Nanobody variants against a bacteriophage protein

The starting design was a 115-residue nanobody (VHH) that sat across several strands and the adjoining loops of its target, a bacteriophage protein from Mycobacteriaceae. All structures and outcomes here were predicted by computation, and none was tested experimentally.

Target: MQTPTEFRVWYTHQVPGKAWEQSVPDPATGQAILDAIYSVALFQFENNMIPDYANAGGVTYLDEDGNWYEYDPEDWV

Starting design: QLQLVESGGGLVQAGGSMRLSCAASRNVAGFYMGWHRQAPGKQRELVAKIRKSETTYADSVKGRFTISRDNTKNTVYLQMNSLKVEDTAVYYCAAFDPVELDLYWGQGTQVTVSS

Computed backbone of the complex, before any changes:
Amino acid sequence: MQTPTEFRVWYTHQVPGKAWEQSVPDPATGQAILDAIYSVALFQFENNMIPDYANAGGVTYLDEDGNWYEYDPEDWV
Amino acid sequence: QLQLVESGGGLVQAGGSMRLSCAASRNVAGFYMGWHRQAPGKQRELVAKIRKSETTYADSVKGRFTISRDNTKNTVYLQMNSLKVEDTAVYYCAAFDPVELDLYWGQGTQVTVSS
């Protein structure tokens, strides 16, 4: 089991595509930010402000050895 | 680093079919894979994407194009049916690593649909 030293949230409007990212103090904060971004993206799509809805996002974490991994809440129960 | 090599492009008559392949130089099973295209004078646009078993298509190609993957060969395919002249473009394979947040592109393959 890896020991997290840093968390980040990422999001892109169209995957595969360039992603925005931001460091977060914990995975719950990352998920809350991502949920808000998804809600805004859906609002924009439903109101014809963007032409498609091919987005993706997630949370990653950095372990003690400097390796990044996907954060999956099911792996941390 | 990851290398992506497209193949299968060429000239085809409208109404015809063509299959594109994208071979990855290493394991991409966890990556978001997709096809983009760029017609002359236009911006590059997403055509289809796949991650694991989940697929998404641009409205302009739904019902005509199918993306699939063979993880044992690290290869992604785009089956293009009922081709139209407006499908003429350079088709690019793309891969996004959701762990490292790295984006990779192939060199592209030309698809030309003649009337």

Numbering runs sequentially along each chain, without an antibody scheme. The binder's CDR3 lay over target strand residues R8, W10 and W68 and reached the target loop from Q14 to A19. Binder residues Y32, H36, L46 and K49 also met that loop, while binder R51 paired with target E70. Each candidate was made from the best design so far, called the reference, and compared with it.

Candidate 1. R51K changed the CDR2 arginine that formed a salt bridge with target E70. Carrying it, the binder was predicted to bind far worse than the reference. No reliable pose emerged. Lysine keeps the charge, so arginine's longer reach or forked hydrogen-bonding tip probably mattered.

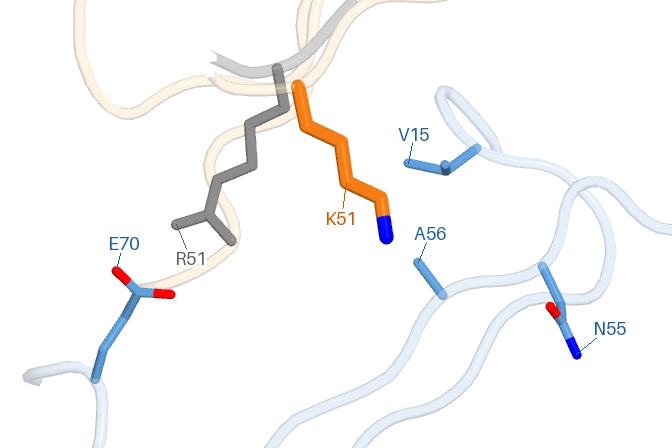
R51K laid onto the earlier design's pose, with the old side chain gray, the new one orange, and target V15, N55, A56 and E70 blue. Only one of the repeated predictions is pictured each time, with dashes for its possible hydrogen bonds; the discussion ignores those that don't recur across predictions.

Candidate 2. L101P replaced the CDR3 leucine resting against target R8, W10 and E21. In the prediction, this mutant looked like a large step backward, and its placement was uncertain. Proline has less reach and restricts the backbone, which may have distorted CDR3.

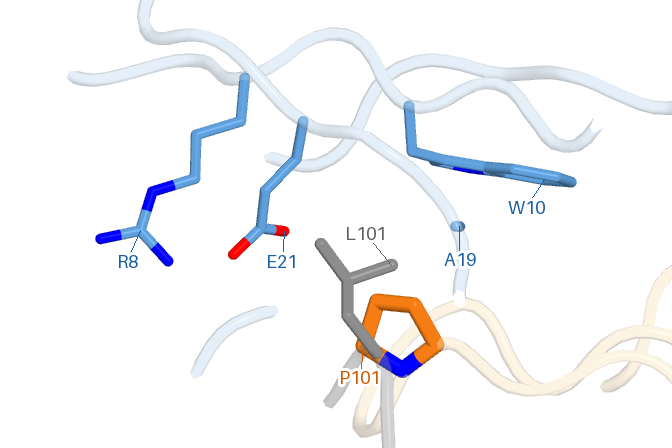
L101P with target R8, W10, A19 and E21.

Candidate 3. L101W put tryptophan in place of the same leucine on target R8, W10 and E21. Once it was in, the binder was expected to hold the target much more loosely. The complex could not be modelled with confidence. The double ring was plausibly too bulky for this site.

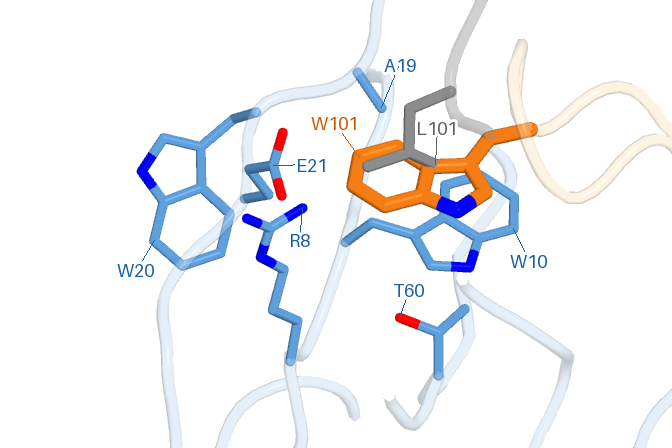
L101W with target R8, W10, E21 and T60.

Candidate 4. L103D put an acid in place of the CDR3 leucine touching target P16 and G17. With it, predicted affinity rose, and the candidate became the reference. D103 lay against target G17 and K18 and formed a salt bridge with the lysine, a likely source of the gain. Nearby, binder P98 traded target W10 for E70, and binder V99 lost target Y69 and E70.

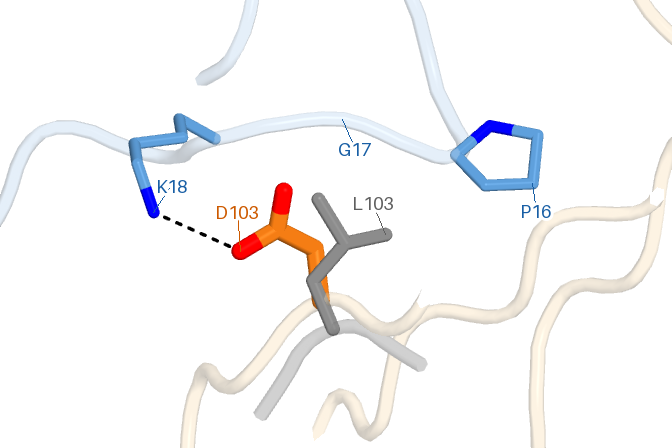
L103D with target P16, G17 and K18.

Candidate 5. L101W, now alongside D103, again replaced the leucine contacting target R8, W10 and E21. Its affinity was estimated to be far below that of the reference. There was again no dependable pose, suggesting that tryptophan fitted poorly with either residue at binder position 103.

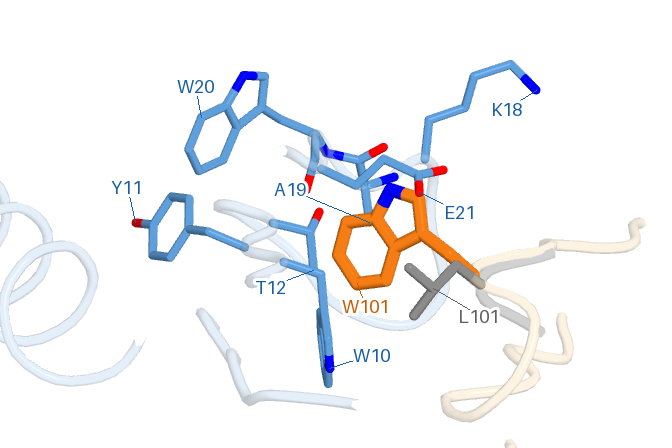
L101W laid onto the earlier design's pose, near target W10, A19 and E21.

Candidate 6. Y32H altered the CDR1 tyrosine lying against target W10, V15 and A56. Compared with the reference, its computed binding was judged far worse. Its position on the target was unresolved. A smaller, more polar ring probably covered this hydrophobic patch less well.

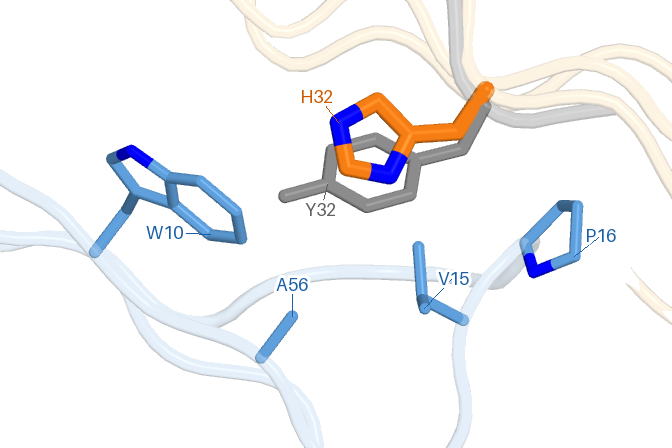
Y32H laid onto the earlier design's pose, near target W10, V15, P16 and A56.

Candidate 7. V99Y replaced the CDR3 valine that touched target W68 and hydrogen-bonded through its backbone to target R8. Carrying this mutation, the binder was predicted to bind far worse than the reference. No trustworthy pose was found, but the large ring may have crowded the target strand around W68.

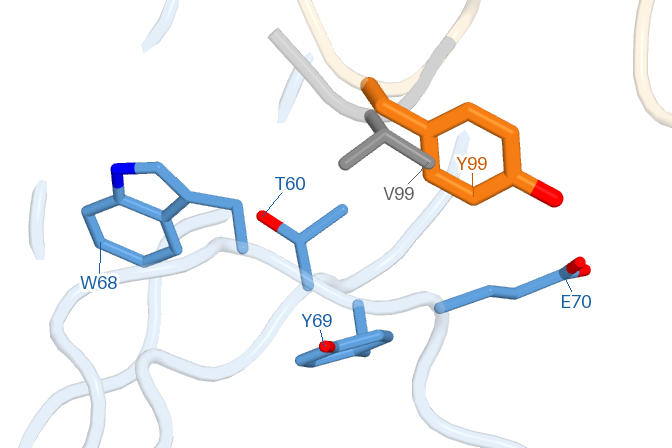
V99Y with target T60, W68, Y69 and E70.

Candidate 8. R51I exchanged the arginine paired with target E70 for a branched hydrophobic residue. As modelled, the mutant looked like a major setback and could not be placed reliably. Isoleucine cannot form a salt bridge, and together with R51K this suggested a need for both arginine's charge and its shape.

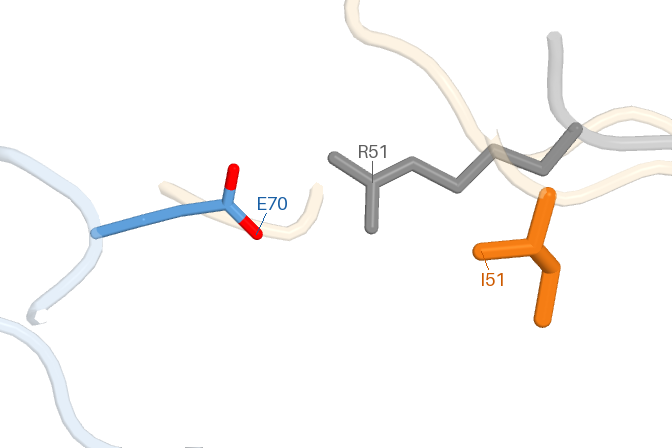
R51I with target E70.

Candidate 9. K49L changed the CDR2 lysine that touched target V15 and hydrogen-bonded to the backbone of target A54. With leucine in place, the binder was expected to bind about as before, and the reference was kept. L49 still met target V15 but lost the bond, while binder H36 moved its hydrogen bond from the backbone of target P16 to that of V15. The lysine's charge and bond appeared dispensable.

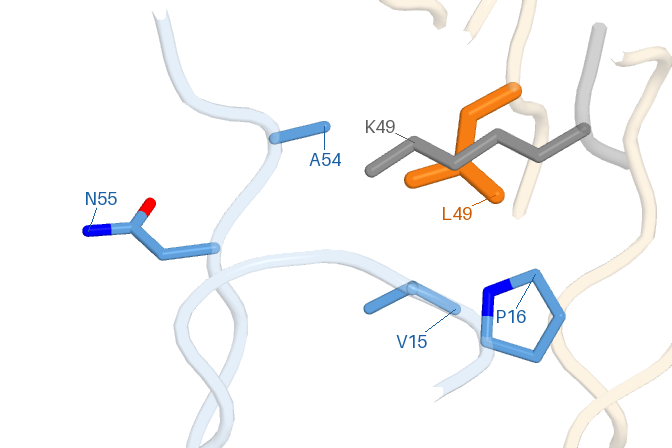
K49L with target V15, P16, A54 and N55.

Candidate 10. G34D added a side chain to a CDR1 glycine that only grazed target P16. With it, predicted affinity fell. D34 pressed on target V15 and P16, but binder H36 lost its hydrogen bond, and both it and binder L46 lost target Q14. Burying a charge against nonpolar residues probably cost more than the added contact returned.

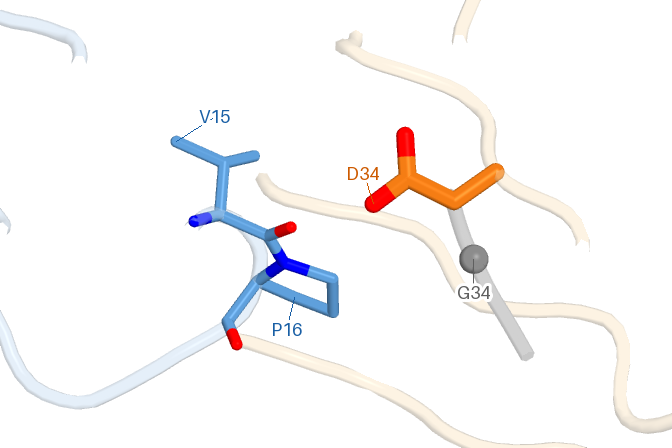
G34D with target V15 and P16.

Candidate 11. F96L replaced the CDR3 phenylalanine nestled among target W10, V15, P16 and A19. The variant's affinity was estimated to be lower than that of the reference, and its pose was uncertain. Leucine is also hydrophobic but presumably filled this space less completely than the flat ring.

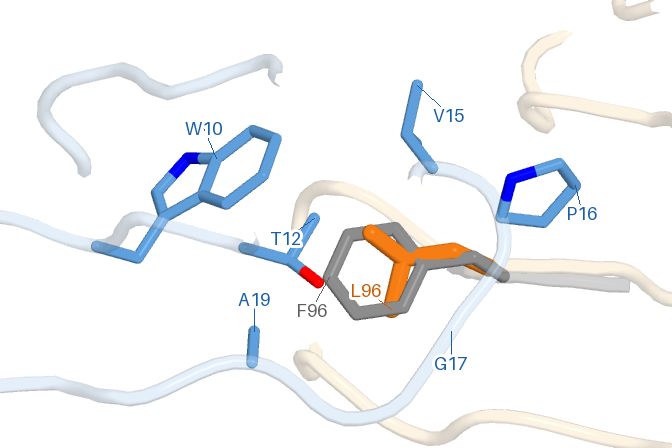
F96L with target W10, V15, P16 and A19.

Candidate 12. T56Y changed a CDR2 threonine that had no consistent contact with the target. Its computed binding was judged better, and it became the reference, keeping D103. Y56 lay against target A54, which binder K49 now also packed against, while binder H36 lost target Q14. The longer aromatic side chain likely spanned a gap that threonine could not.

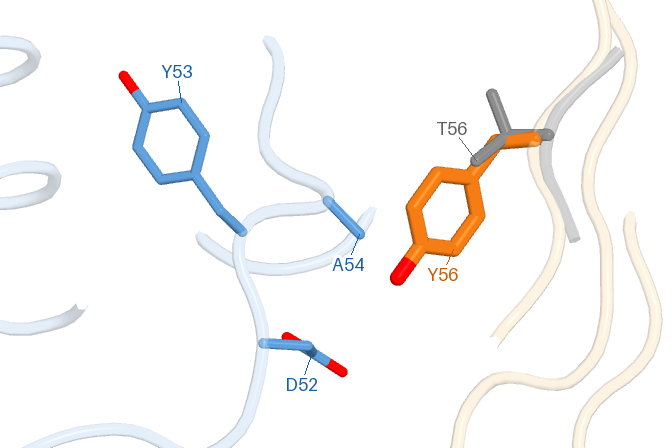
T56Y with target D52, Y53 and A54.

Candidate 13. V99L lengthened the valine that sat on target W68 and bonded through its backbone to target R8. Carrying it, the binder was predicted to bind worse than the reference. L99 kept both interactions and added target Y69 and E70, while binder P98 lost target E70. The contacts alone did not explain the decline, though V99Y also pointed to limited room.

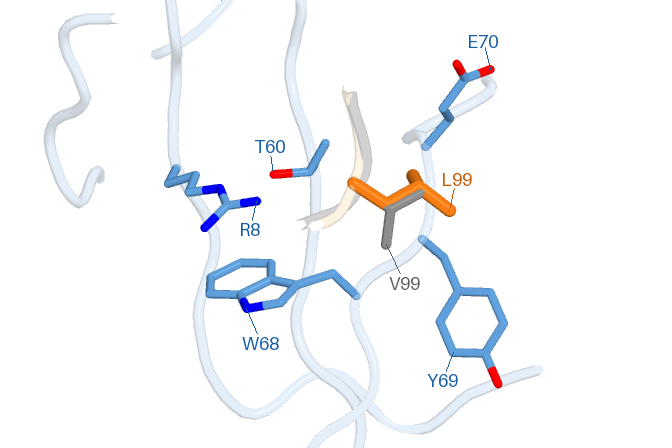
V99L with target R8, W68, Y69 and E70.

Candidate 14. E100F replaced a CDR3 glutamate that only brushed target R8 and W68 in the reference. In the prediction, the mutant looked like a large step backward. F100 scarcely met target W68. Binder L101, D103 and W105 gained contacts on the target loop, but binder H36 lost its hydrogen bond, and binder K49 and F96 lost target V15 and A19, respectively. The harm may have come indirectly, through altered seating on that loop.

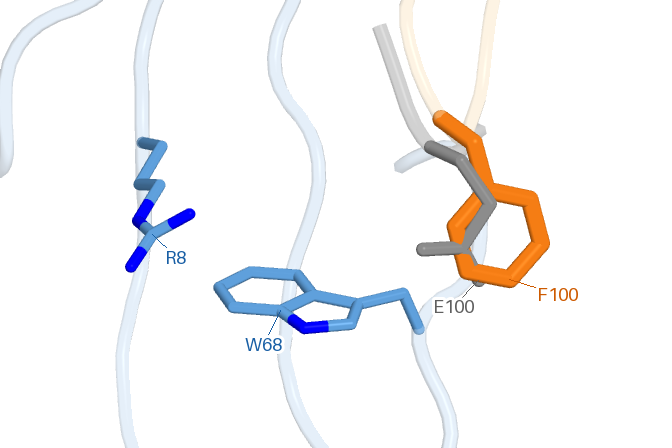
E100F with target R8 and W68.

Candidate 15. K49T shortened the lysine that touched target V15 and A54 and bonded to the latter's backbone. Once threonine was in place, the binder was expected to bind more tightly, and this became the reference, keeping Y56 and D103. T49 contacted target V15 and P16 and hydrogen-bonded to the V15 backbone. Its hydroxyl, which leucine lacked, probably let it combine close packing with a polar anchor.

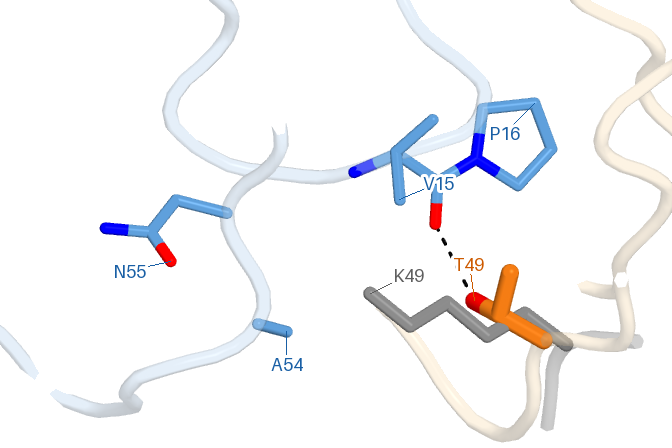
K49T with target V15, P16, A54 and N55.

Candidate 16. D103Y replaced the aspartate lying against target G17 and K18. With it, predicted affinity fell sharply. Y103 touched the same residues, but binder H36 and T49 lost their hydrogen bonds to the target loop, despite some new packing elsewhere. Removing the charge beside target K18 and adding bulk may both have contributed.

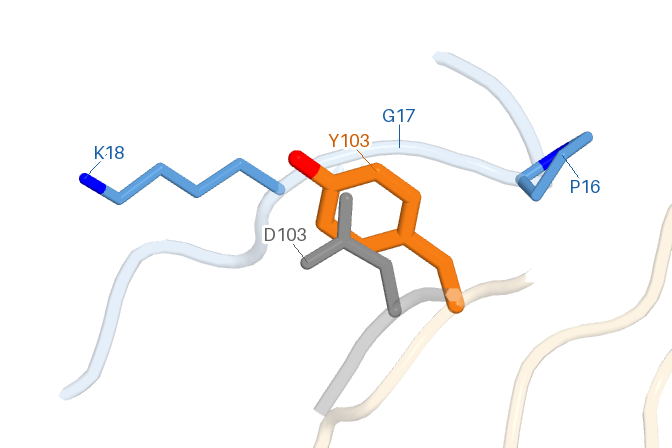
D103Y with target P16, G17 and K18.

Candidate 17. F96Q put an amide in place of the ring among target W10, V15, P16 and A19. Its affinity was estimated to be far lower than that of the reference. Q96 hydrogen-bonded to target T12 and the G17 backbone and kept P16, but lost W10, V15 and A19. The new bonds apparently could not replace hydrophobic packing, consistent with leucine's milder penalty.

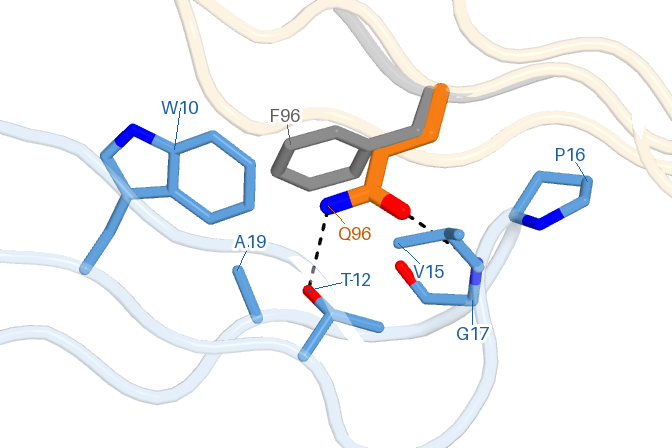
F96Q with target W10, T12, P16 and G17.

Candidate 18. Y56N exchanged the tyrosine on target A54 for a small, neutral, polar residue. Against the reference, its computed binding was judged worse. N56 only skimmed target Y53 and A54, and binder T49 lost its packing against target V15 and P16. The ring may have helped seat CDR2 as a whole.

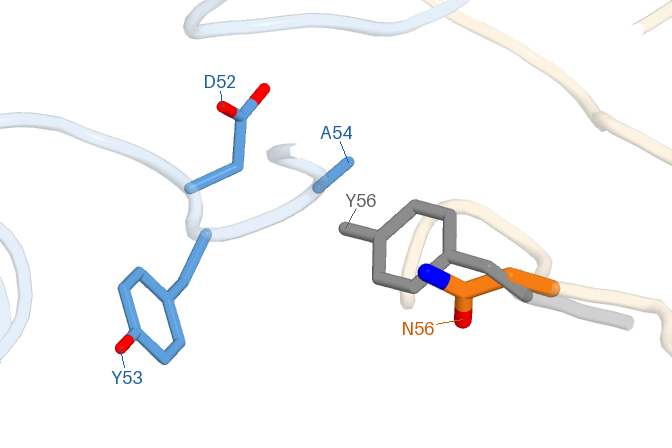
Y56N with target D52, Y53 and A54.

Candidate 19. Y56D replaced the same tyrosine on target A54 with an acid. Carrying it, the binder was predicted to bind worse than the reference. D56 hardly reached target Y53 and A54, and binder T49 lost the same packing. The resemblance to asparagine suggested that losing the ring mattered more than adding charge.

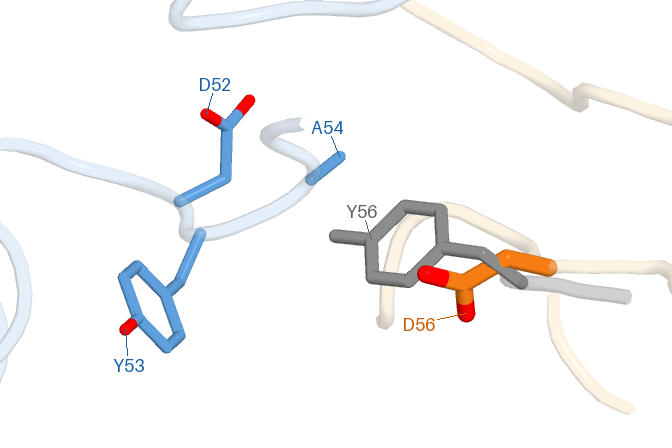
Y56D with target D52, Y53 and A54.

The best design overall was candidate 15, which combined K49T, T56Y and L103D. It was predicted to bind far better than the start, with a confidently modelled interface.

Final design: QLQLVESGGGLVQAGGSMRLSCAASRNVAGFYMGWHRQAPGKQRELVATIRKSETYYADSVKGRFTISRDNTKNTVYLQMNSLKVEDTAVYYCAAFDPVELDDYWGQGTQVTVSS

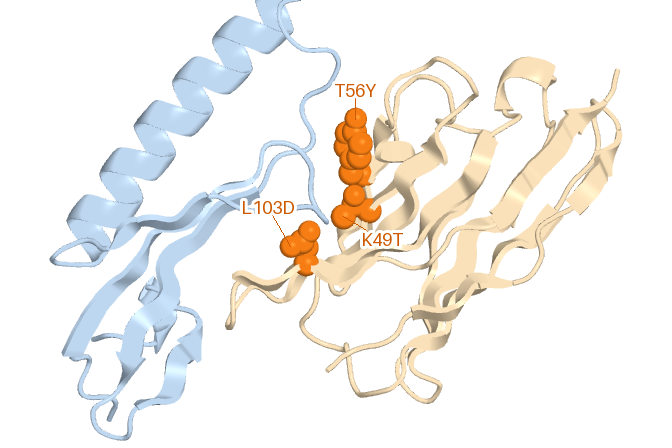
The final complex, with the target pale blue, the binder pale orange, and the side chains from K49T, T56Y and L103D as orange spheres.

The predictions favored a hydrophobic center on target W10 and the neighboring loop, supplied by binder Y32, F96 and L101: aromatic rings at the first two and a medium aliphatic side chain at the third. Around it, they favored arginine at binder position 51 for target E70, a compact valine at 99 against target W68, and tyrosine at 56 to reach target A54. The target loop's backbone was best met by binder H36 and T49. Aspartate was preferred at binder position 103 beside target K18, although its salt bridge did not persist in the final model.

On the binder, the predictions argued against smaller or more polar residues at 32, 56 and 96, lysine or isoleucine at 51, larger residues at 99, and proline or tryptophan at 101. They also disfavored aspartate at 34, phenylalanine at 100 and tyrosine at 103, each of which disturbed hydrogen bonding to the target loop.